The starting design is a 120-residue nanobody set against the strands and loops of a KTSC domain-containing protein.

The target: MQTLEINSRNISHVLYQHLLLTVVLRTGERFIYKLIEASTFKDFIDSADRDKFYRSHIEANKKFKRIQLFV

The starting nanobody: QVQLVESGGGMVQPGGSLRLSCAASGFLLNRALESWVRRAPGKGPEWVSDILVESGETWYADSVKGRFTISRDNAKNTLYLQMNSLKPEDTALYYCARVDFLPLYFDLHWGQGTQVTVSS

The two are predicted to dock like this:
């Protein structure tokens, strides 16, 4: 299990294991994205603007199944 | 199957403190994230705090940082939330939740909730 405290404008922290990415937003929303490859996770972590990367490459990408945990 | 049972809720005046407990039973994996989530009247669920069972790493929502402390007794498989400096806006039904991480899959479990009411 890889974890990262991000503390950006919109993201509190993320967890990654076995193609599952958990994103915890500062708004209190929590999502699990399925089928996130390790390379995509690395690009996310290494990006200069993690909020922008998240919106454009993960949230907007329809191939990643998103599950909202606390509905 | 995993079962979660919350306790420790009640009525308290602003500025007061409460400690919530969540007793977990069943087949419990170490690769798990345990959470406190609250639902205030007329609102959707709001994440409060996380703890990663294996490492003990913790995270807090901005609205509770410095006032609430999440902790775990690993021997008892019991999750705690120490709530200090309580405010009327902390009034909510507080749930514990547990995500068990499996290869390529996860399971989500909820407790029934315990009511916290902060009122003068």
């Amino acid at each position: 299990m890889q974890t990262l405290e991000i503390n950006s404008r919109n993201i509190s922290h993320v967890l990654y294991q076995h193609l599952l990415l958990t994103v915890v937003l500062r708004t209190g929303e929590r999502f699990i994205y399925k089928l996130i490859e390790a390379s995509t996770f690395k690009d996310f972590i290494d990006s200069a603007d993690r909020d922008k990367f998240y919106r454009s490459h993960i949230e907007a990408n329809k191939k990643f199944k998103r599950i909202q945990l606390f509905v | 199957q995993v079962q979660l049972v919350e306790s420790g809720g009640g009525m308290v005046q602003p500025g007061g403190s409460l400690r919530l407990s969540c007793a977990a039973s069943g087949f419990l994996l170490n690769r798990a994230l345990e959470s406190w989530v609250r639902r205030a009247p007329g609102k959707g669920p709001e994440w409060v705090s996380d703890i990663l069972v294996e490492s003990g790493e913790t995270w807090y929502a901005d609205s509770v940082k410095g006032r609430f402390t999440i902790s775990r007794d690993n021997a008892k498989n019991t999750l705690y939330l120490q709530m200090n400096s309580l405010k009327p806006e902390d009034t909510a039904l507080y749930y514990c939740a547990r995500v068990d991480f499996l290869p390529l899959y996860f399971d989500l479990h909820w407790g029934q909730g315990t009511q916290v009411t902060v009122s003068s």

Numbering runs sequentially along each chain, and residues belong to the nanobody unless marked as the target's. Of the three binding loops, CDR1 sits by target Leu15 and Gln17. CDR2 lays Trp59 across target Thr3, Glu5, His13 and Leu15, and pairs Asp50 with target Arg30. CDR3 covers mostly nonpolar ground, including target Leu19, Ile32 and Ile67, while framework residues gather around target Phe70.

All the structures and binding outcomes here come from computation, and none has been measured. Each mutant is built on and compared with the working design, meaning the best one so far.

## Mutant 1: Arg31 and Tyr105

What's the predicted effect of R31N+Y105D on binding? Positive. In CDR3, Tyr105 only grazes target Leu20 and Lys34, whereas aspartate forms a salt bridge with that lysine. In CDR1, Asn31 preserves arginine's hydrogen bond to target Gln17. The new charge pair is a plausible explanation, though neither edit is tested alone. Both enter the working design.

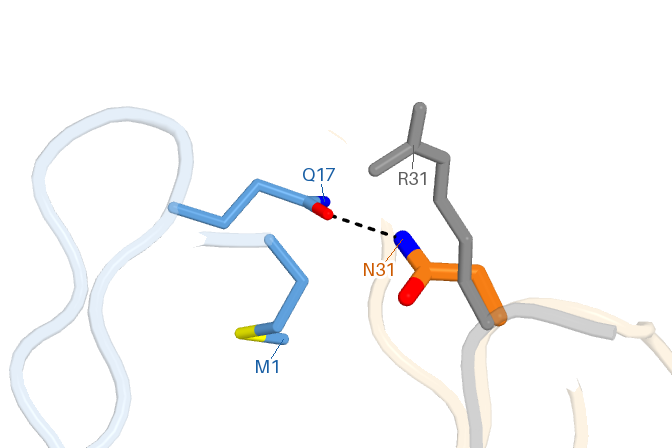
R31N beside target Met1 and Gln17, with the old side chain gray, the new one orange and target residues blue. Each close-up shows one of several predicted models, with close polar atoms joined by dashes; the text counts only contacts that most of the models share.

## Mutant 2: Asn31 and Phe106

Which direction does modelled binding move with N31H+F106I? Downward. His31 loses the hydrogen bond to target Gln17. In CDR3, isoleucine still meets target Ile32 and Ile67 but lacks phenylalanine's reach to target Lys34 and Leu69. Either loss could outweigh a new hydrogen bond from Trp59 to target Glu5, and the pair is dropped.

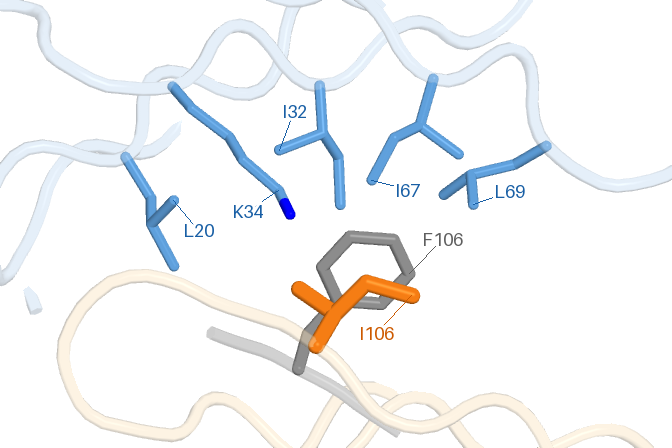
F106I among target Ile32, Lys34, Ile67 and Leu69.

## Mutant 3: Leu52 and Trp59

Would one expect L52Y+W59S to bind less well than the working design? Yes, far weaker binding is expected. Before these CDR2 edits, Leu52 rests on target Met1 and Leu15, and Trp59 spans its broad patch of strand. Serine could cover little of that surface, but the mutant cannot be placed reliably, so its contacts are unknown. Neither edit stays.

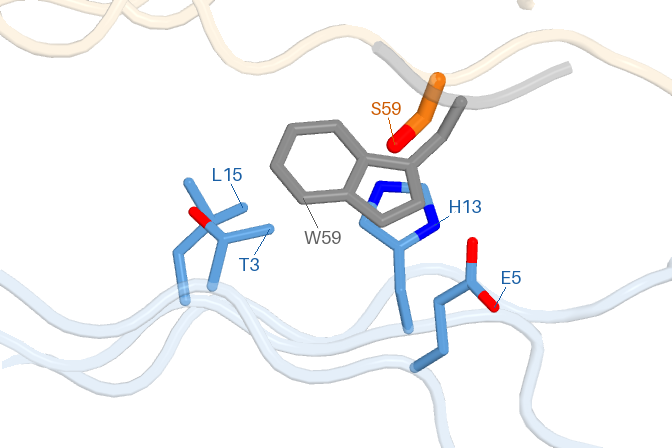
W59S with target Thr3, Glu5, His13 and Leu15.

## Mutant 4: Leu52 and Leu104

What's the computed effect of L52N+L104Y on binding? Neutral. Asn52 trades packing against target Met1 and Leu15 for a hydrogen bond to target Thr3. In CDR3, Tyr104 adds target His18 to leucine's contact with target Leu19, while Trp59 slips off target Glu5 and Leu15. Gains and losses may cancel, and the working design stands.

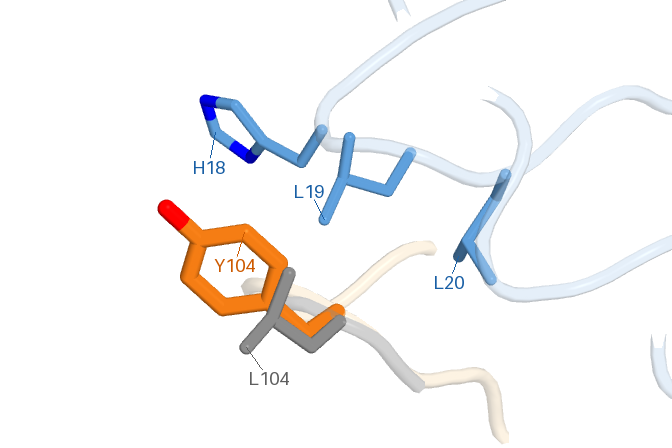
L104Y next to target His18, Leu19 and Leu20.

## Mutant 5: Leu52 and Trp59 again

Which way does predicted binding go with L52F+W59Q? Sharply downward. Phenylalanine brings extra bulk to where Leu52 meets target Met1 and Leu15, and glutamine replaces the wide ring of Trp59 with a flexible polar chain. With no trustworthy structure for the mutant, crowding and lost packing both remain guesses. The edits are set aside.

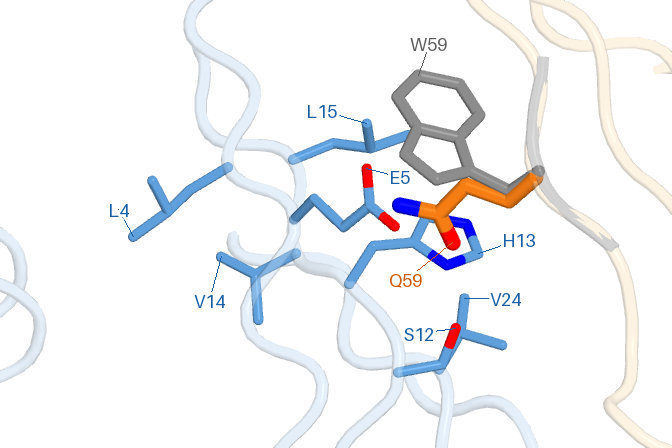
W59Q, laid onto the working design's pose, near target Glu5, His13 and Leu15.

## Mutant 6: Trp59 and Phe106

Should we anticipate weaker binding from W59T+F106Y? Yes, the prediction is much weaker. Threonine is probably too small to cover the tryptophan's patch, and tyrosine adds a hydroxyl to a ring that lies against target Ile32, Lys34, Ile67 and Leu69. No dependable arrangement emerges to show which matters, and both original residues remain.

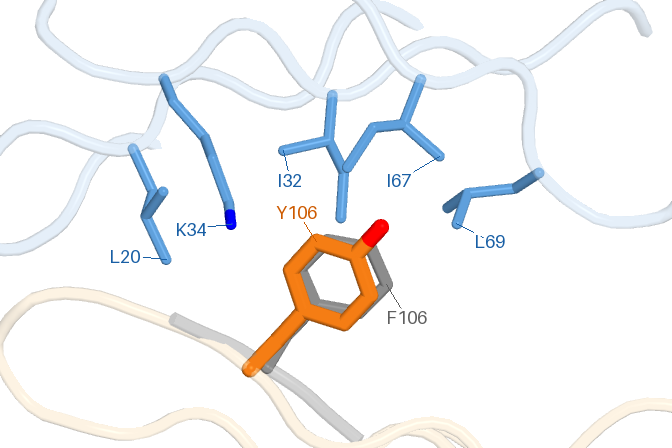
F106Y with target Ile32, Lys34, Ile67 and Leu69.

## Mutant 7: Phe101

How does F101N affect predicted binding? Negatively. This CDR3 position touches target Met1 with either side chain, but Glu57 stops packing against target Thr3 and Trp59 leaves target Leu15. The ring may help seat the nanobody so that CDR2 fits closely too. Phe101 stays.

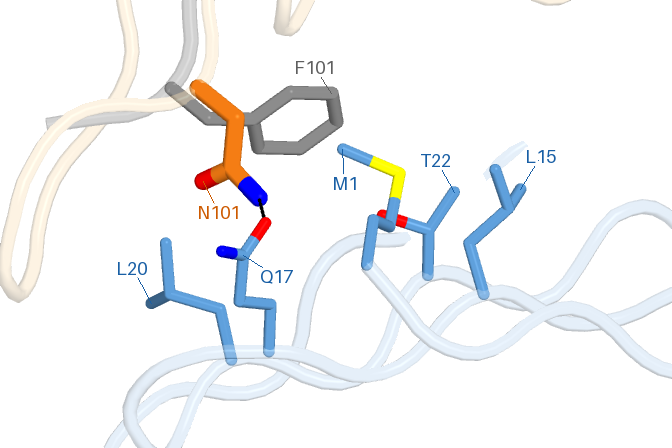
F101N amid target Met1, Leu15, Gln17 and Leu20.

## Mutant 8: Leu104 and Asp105

Where does computed binding move with L104Y+D105R? Downward. Tyr104 again reaches target His18 as well as Leu19, and Phe101 picks up target Leu15. Arg105, however, gives up the salt bridge to target Lys34 and merely brushes target Leu20. Reversing the charge near a lysine probably costs more than the added packing returns. Neither edit is kept.

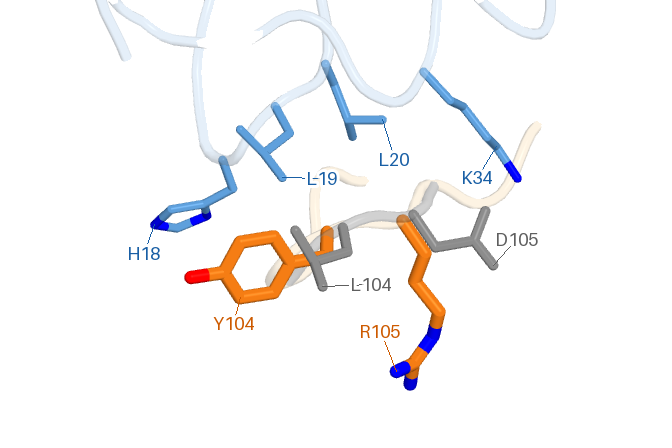
L104Y+D105R alongside target His18, Leu19, Leu20 and Lys34.

## Mutant 9: Leu102 and Leu104

Would one expect L102Y+L104Y to bind less well than the working design? No, one would expect better binding. Tyr104 covers target His18 and Leu19, where leucine meets only the latter. Tyr102, also in CDR3, skims target Gln17 and Leu20, hardly more than leucine does, and Phe101 gains contact with target Gln17. Broader aromatic coverage may help, though the credit cannot be divided. Both tyrosines carry forward.

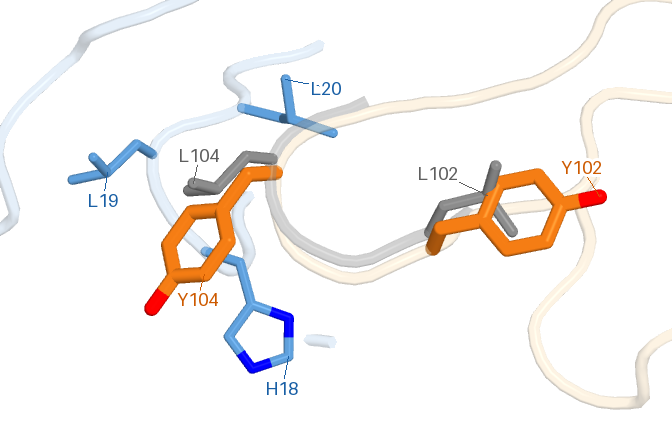
L102Y+L104Y by target His18, Leu19 and Leu20.

## Mutant 10: Leu33 and Tyr104

What's the modelled effect of L33E+Y104V on binding? Strongly negative. Glutamate puts a charge where CDR1's Leu33 leans on nonpolar target Leu15, and valine removes the ring lying over target His18 and Leu19. Either could hurt, but the mutant's placement is too uncertain to tell. The working design is unchanged.

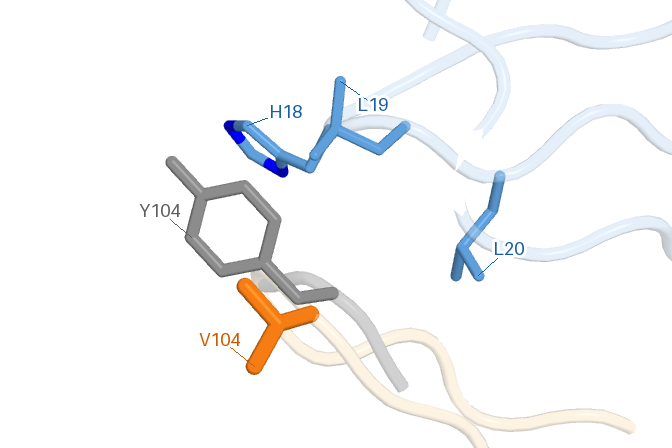
Y104V, overlaid on the working design's pose, with target His18, Leu19 and Leu20.

## Mutant 11: Tyr104

Which direction does predicted binding take with Y104M? Downward. Methionine keeps the contact with target Leu19, but a hydrogen bond between backbones replaces the packing against target His18. This single edit suggests that a flat ring suits the target loop better than a flexible chain does. Tyr104 is retained.

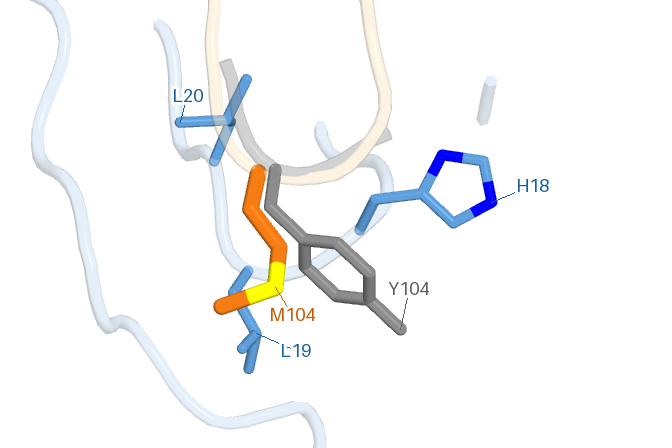
Y104M beside target His18, Leu19 and Leu20.

## Mutant 12: Trp59

Is W59S on its own expected to weaken binding? Yes, greatly, according to the prediction. Trp59 now rests on target Thr3, His13 and Leu15, and with serine there the nanobody finds no convincing position. Here the loss belongs to one edit, which suggests that removing the tryptophan also hurts mutants 3, 5 and 6. Trp59 remains.

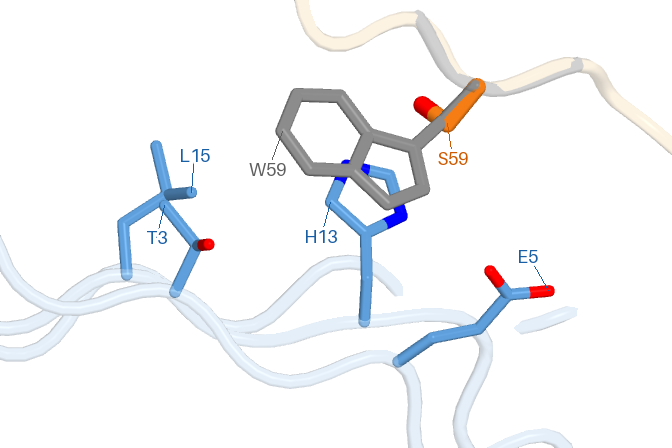
W59S, placed on the working design's pose, with target Thr3, Glu5, His13 and Leu15.

## Mutant 13: Asp50 and Trp59

What's the effect of D50Y+W59Q on computed binding? Strongly negative. Tyr50 hydrogen-bonds to target Thr3 and His13 and packs against target His13 and Leu15, but forfeits aspartate's salt bridge to target Arg30. Gln59 keeps target Thr3 and His13 and bonds to target Glu5, yet loses target Leu15, as does Leu33. Framework links to target Arg26 and Gly28 also vanish. The new hydrogen bonds seem poor compensation, and both edits are dropped.

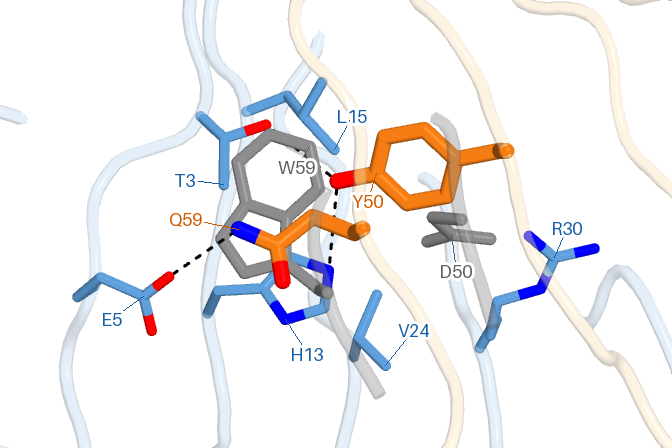
D50Y+W59Q facing target Thr3, Glu5, His13, Leu15 and Arg30.

## Mutant 14: Asn30 and Asp105

Which way does modelled binding move with N30S+D105G? Steeply downward. Position 30 in CDR1 makes no lasting target contact with either residue. Gly105 loses the salt bridge to target Lys34 and may loosen CDR3, while Trp47 loses its backbone hydrogen bond to target Gly28. The missing charge is the likelier cause, though it is not isolated. Neither edit advances.

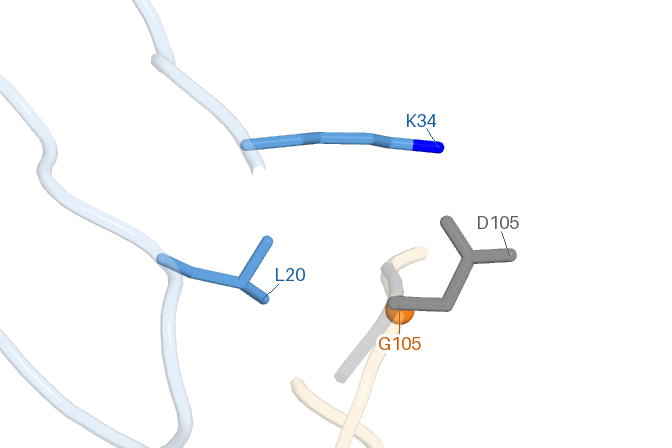
D105G near target Leu20 and Lys34.

## Mutant 15: Leu33

Would one anticipate L33Y binding less well than the working design? No, better binding is predicted. Tyrosine preserves leucine's contact with target Leu15 and extends to target Arg30, both packing against it and forming a hydrogen bond. A ring with a polar tip seems well matched to this mixed surface. Elsewhere, Trp59 gains a hydrogen bond to target Glu5, while Trp47's bond to target Gly28 and Glu57's packing against target Thr3 lapse. Tyr33 joins the working design.

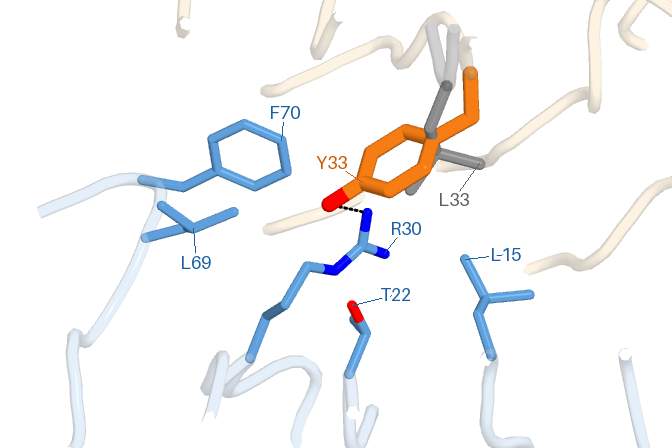
L33Y among target Leu15, Thr22, Arg30 and Phe70.

## Mutant 16: Asn31 and Glu57

What's the predicted effect of N31P+E57Y on binding? Positive. Pro31 stays against target Met1 and swaps the hydrogen bond to target Gln17 for packing. In CDR2, Tyr57 loses glutamate's hydrogen bond to target Thr3 and finds no stable replacement. The contacts do not explain the gain, though proline might stiffen CDR1 in a useful shape. Both edits are kept.

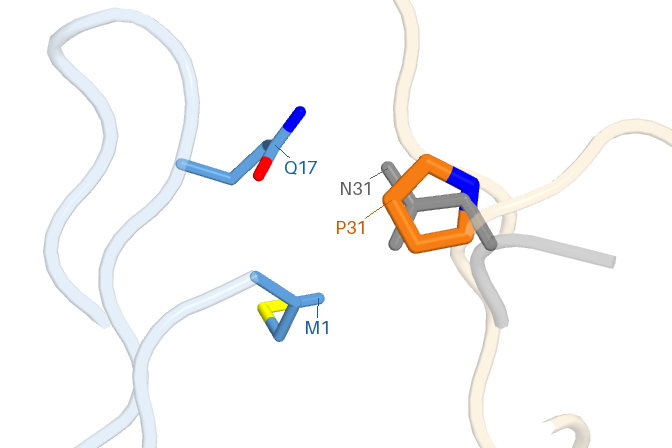
N31P next to target Met1 and Gln17.

## Mutant 17: Val99 and Asp105

Where does computed binding go with V99I+D105V? Far downward. In CDR3, Val99 has only glancing contact with target Leu69, and isoleucine adds an equally light touch on target Phe70. Val105 cannot pair with target Lys34 and just skims target Leu20. The lost salt bridge is again the likely cause, although Ile99 may contribute. The working design stands.

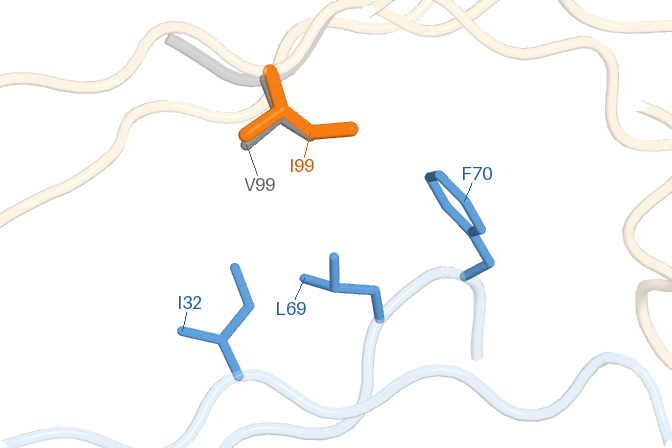
V99I with target Ile32, Leu69 and Phe70.

## Mutant 18: Pro31 and Tyr33

Would one expect weaker binding from P31N+Y33D? Yes, far weaker binding is expected. Asn31 restores the hydrogen bond to target Gln17. Asp33 forms a salt bridge with target Arg30 but loses tyrosine's packing there and against target Leu15. Ser35, Val37 and Trp47 all come away from target Phe70, while contacts appear at target Glu5, Leu69 and Val71. The interface seems to shift at a cost the charge pair cannot repay, and neither edit is kept.

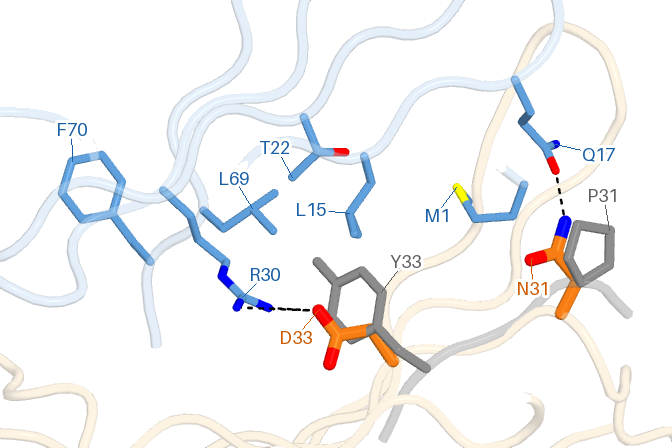
P31N+Y33D with target Met1, Leu15, Gln17, Arg30 and Phe70.

## The final design and what the target wants

The best design overall is mutant 16, which is predicted to bind far better than the start and differs from it by R31P+L33Y+E57Y+L102Y+L104Y+Y105D.

Its sequence: QVQLVESGGGMVQPGGSLRLSCAASGFLLNPAYESWVRRAPGKGPEWVSDILVESGYTWYADSVKGRFTISRDNAKNTLYLQMNSLKPEDTALYYCARVDFYPYDFDLHWGQGTQVTVSS

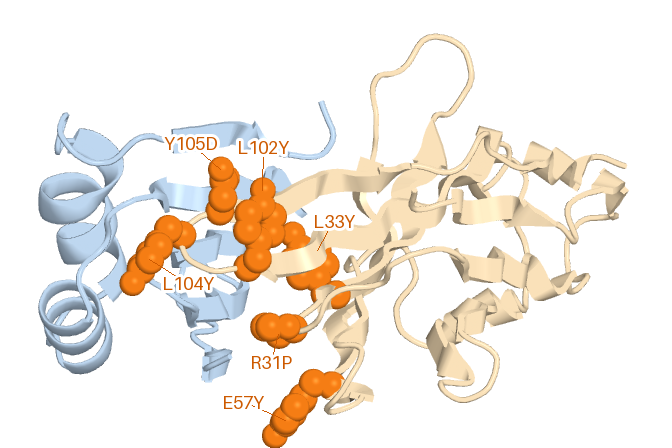
The whole final complex, with the target pale blue, the nanobody pale orange and side chains that differ from the start as orange spheres.

The predictions favor broad aromatic side chains across this target's surface. Single edits support tryptophan at 59 over target Glu5 and His13, tyrosine at 33 against target Leu15 and Arg30, phenylalanine at 101 by target Met1, and tyrosine at 104 on target His18 and Leu19.

They also favor acids facing the target's positive charges, with Asp105 at target Lys34 and Asp50 at target Arg30, and they favor Phe106 on the nonpolar patch around target Ile32. That evidence comes from paired edits, as does the support for Pro31, Tyr57 and Tyr102. The nonpolar cradle for target Phe70, including Val37, Pro45, Trp47 and Trp110, is never edited, so its importance is inferred from contacts.

The changes to avoid, by these predictions, are replacing the interface rings with smaller or more flexible side chains, removing or reversing the charge at 105, and probably placing an acid at 33. An extra hydrogen bond or salt bridge appears to be a poor trade here when it costs a well-seated ring.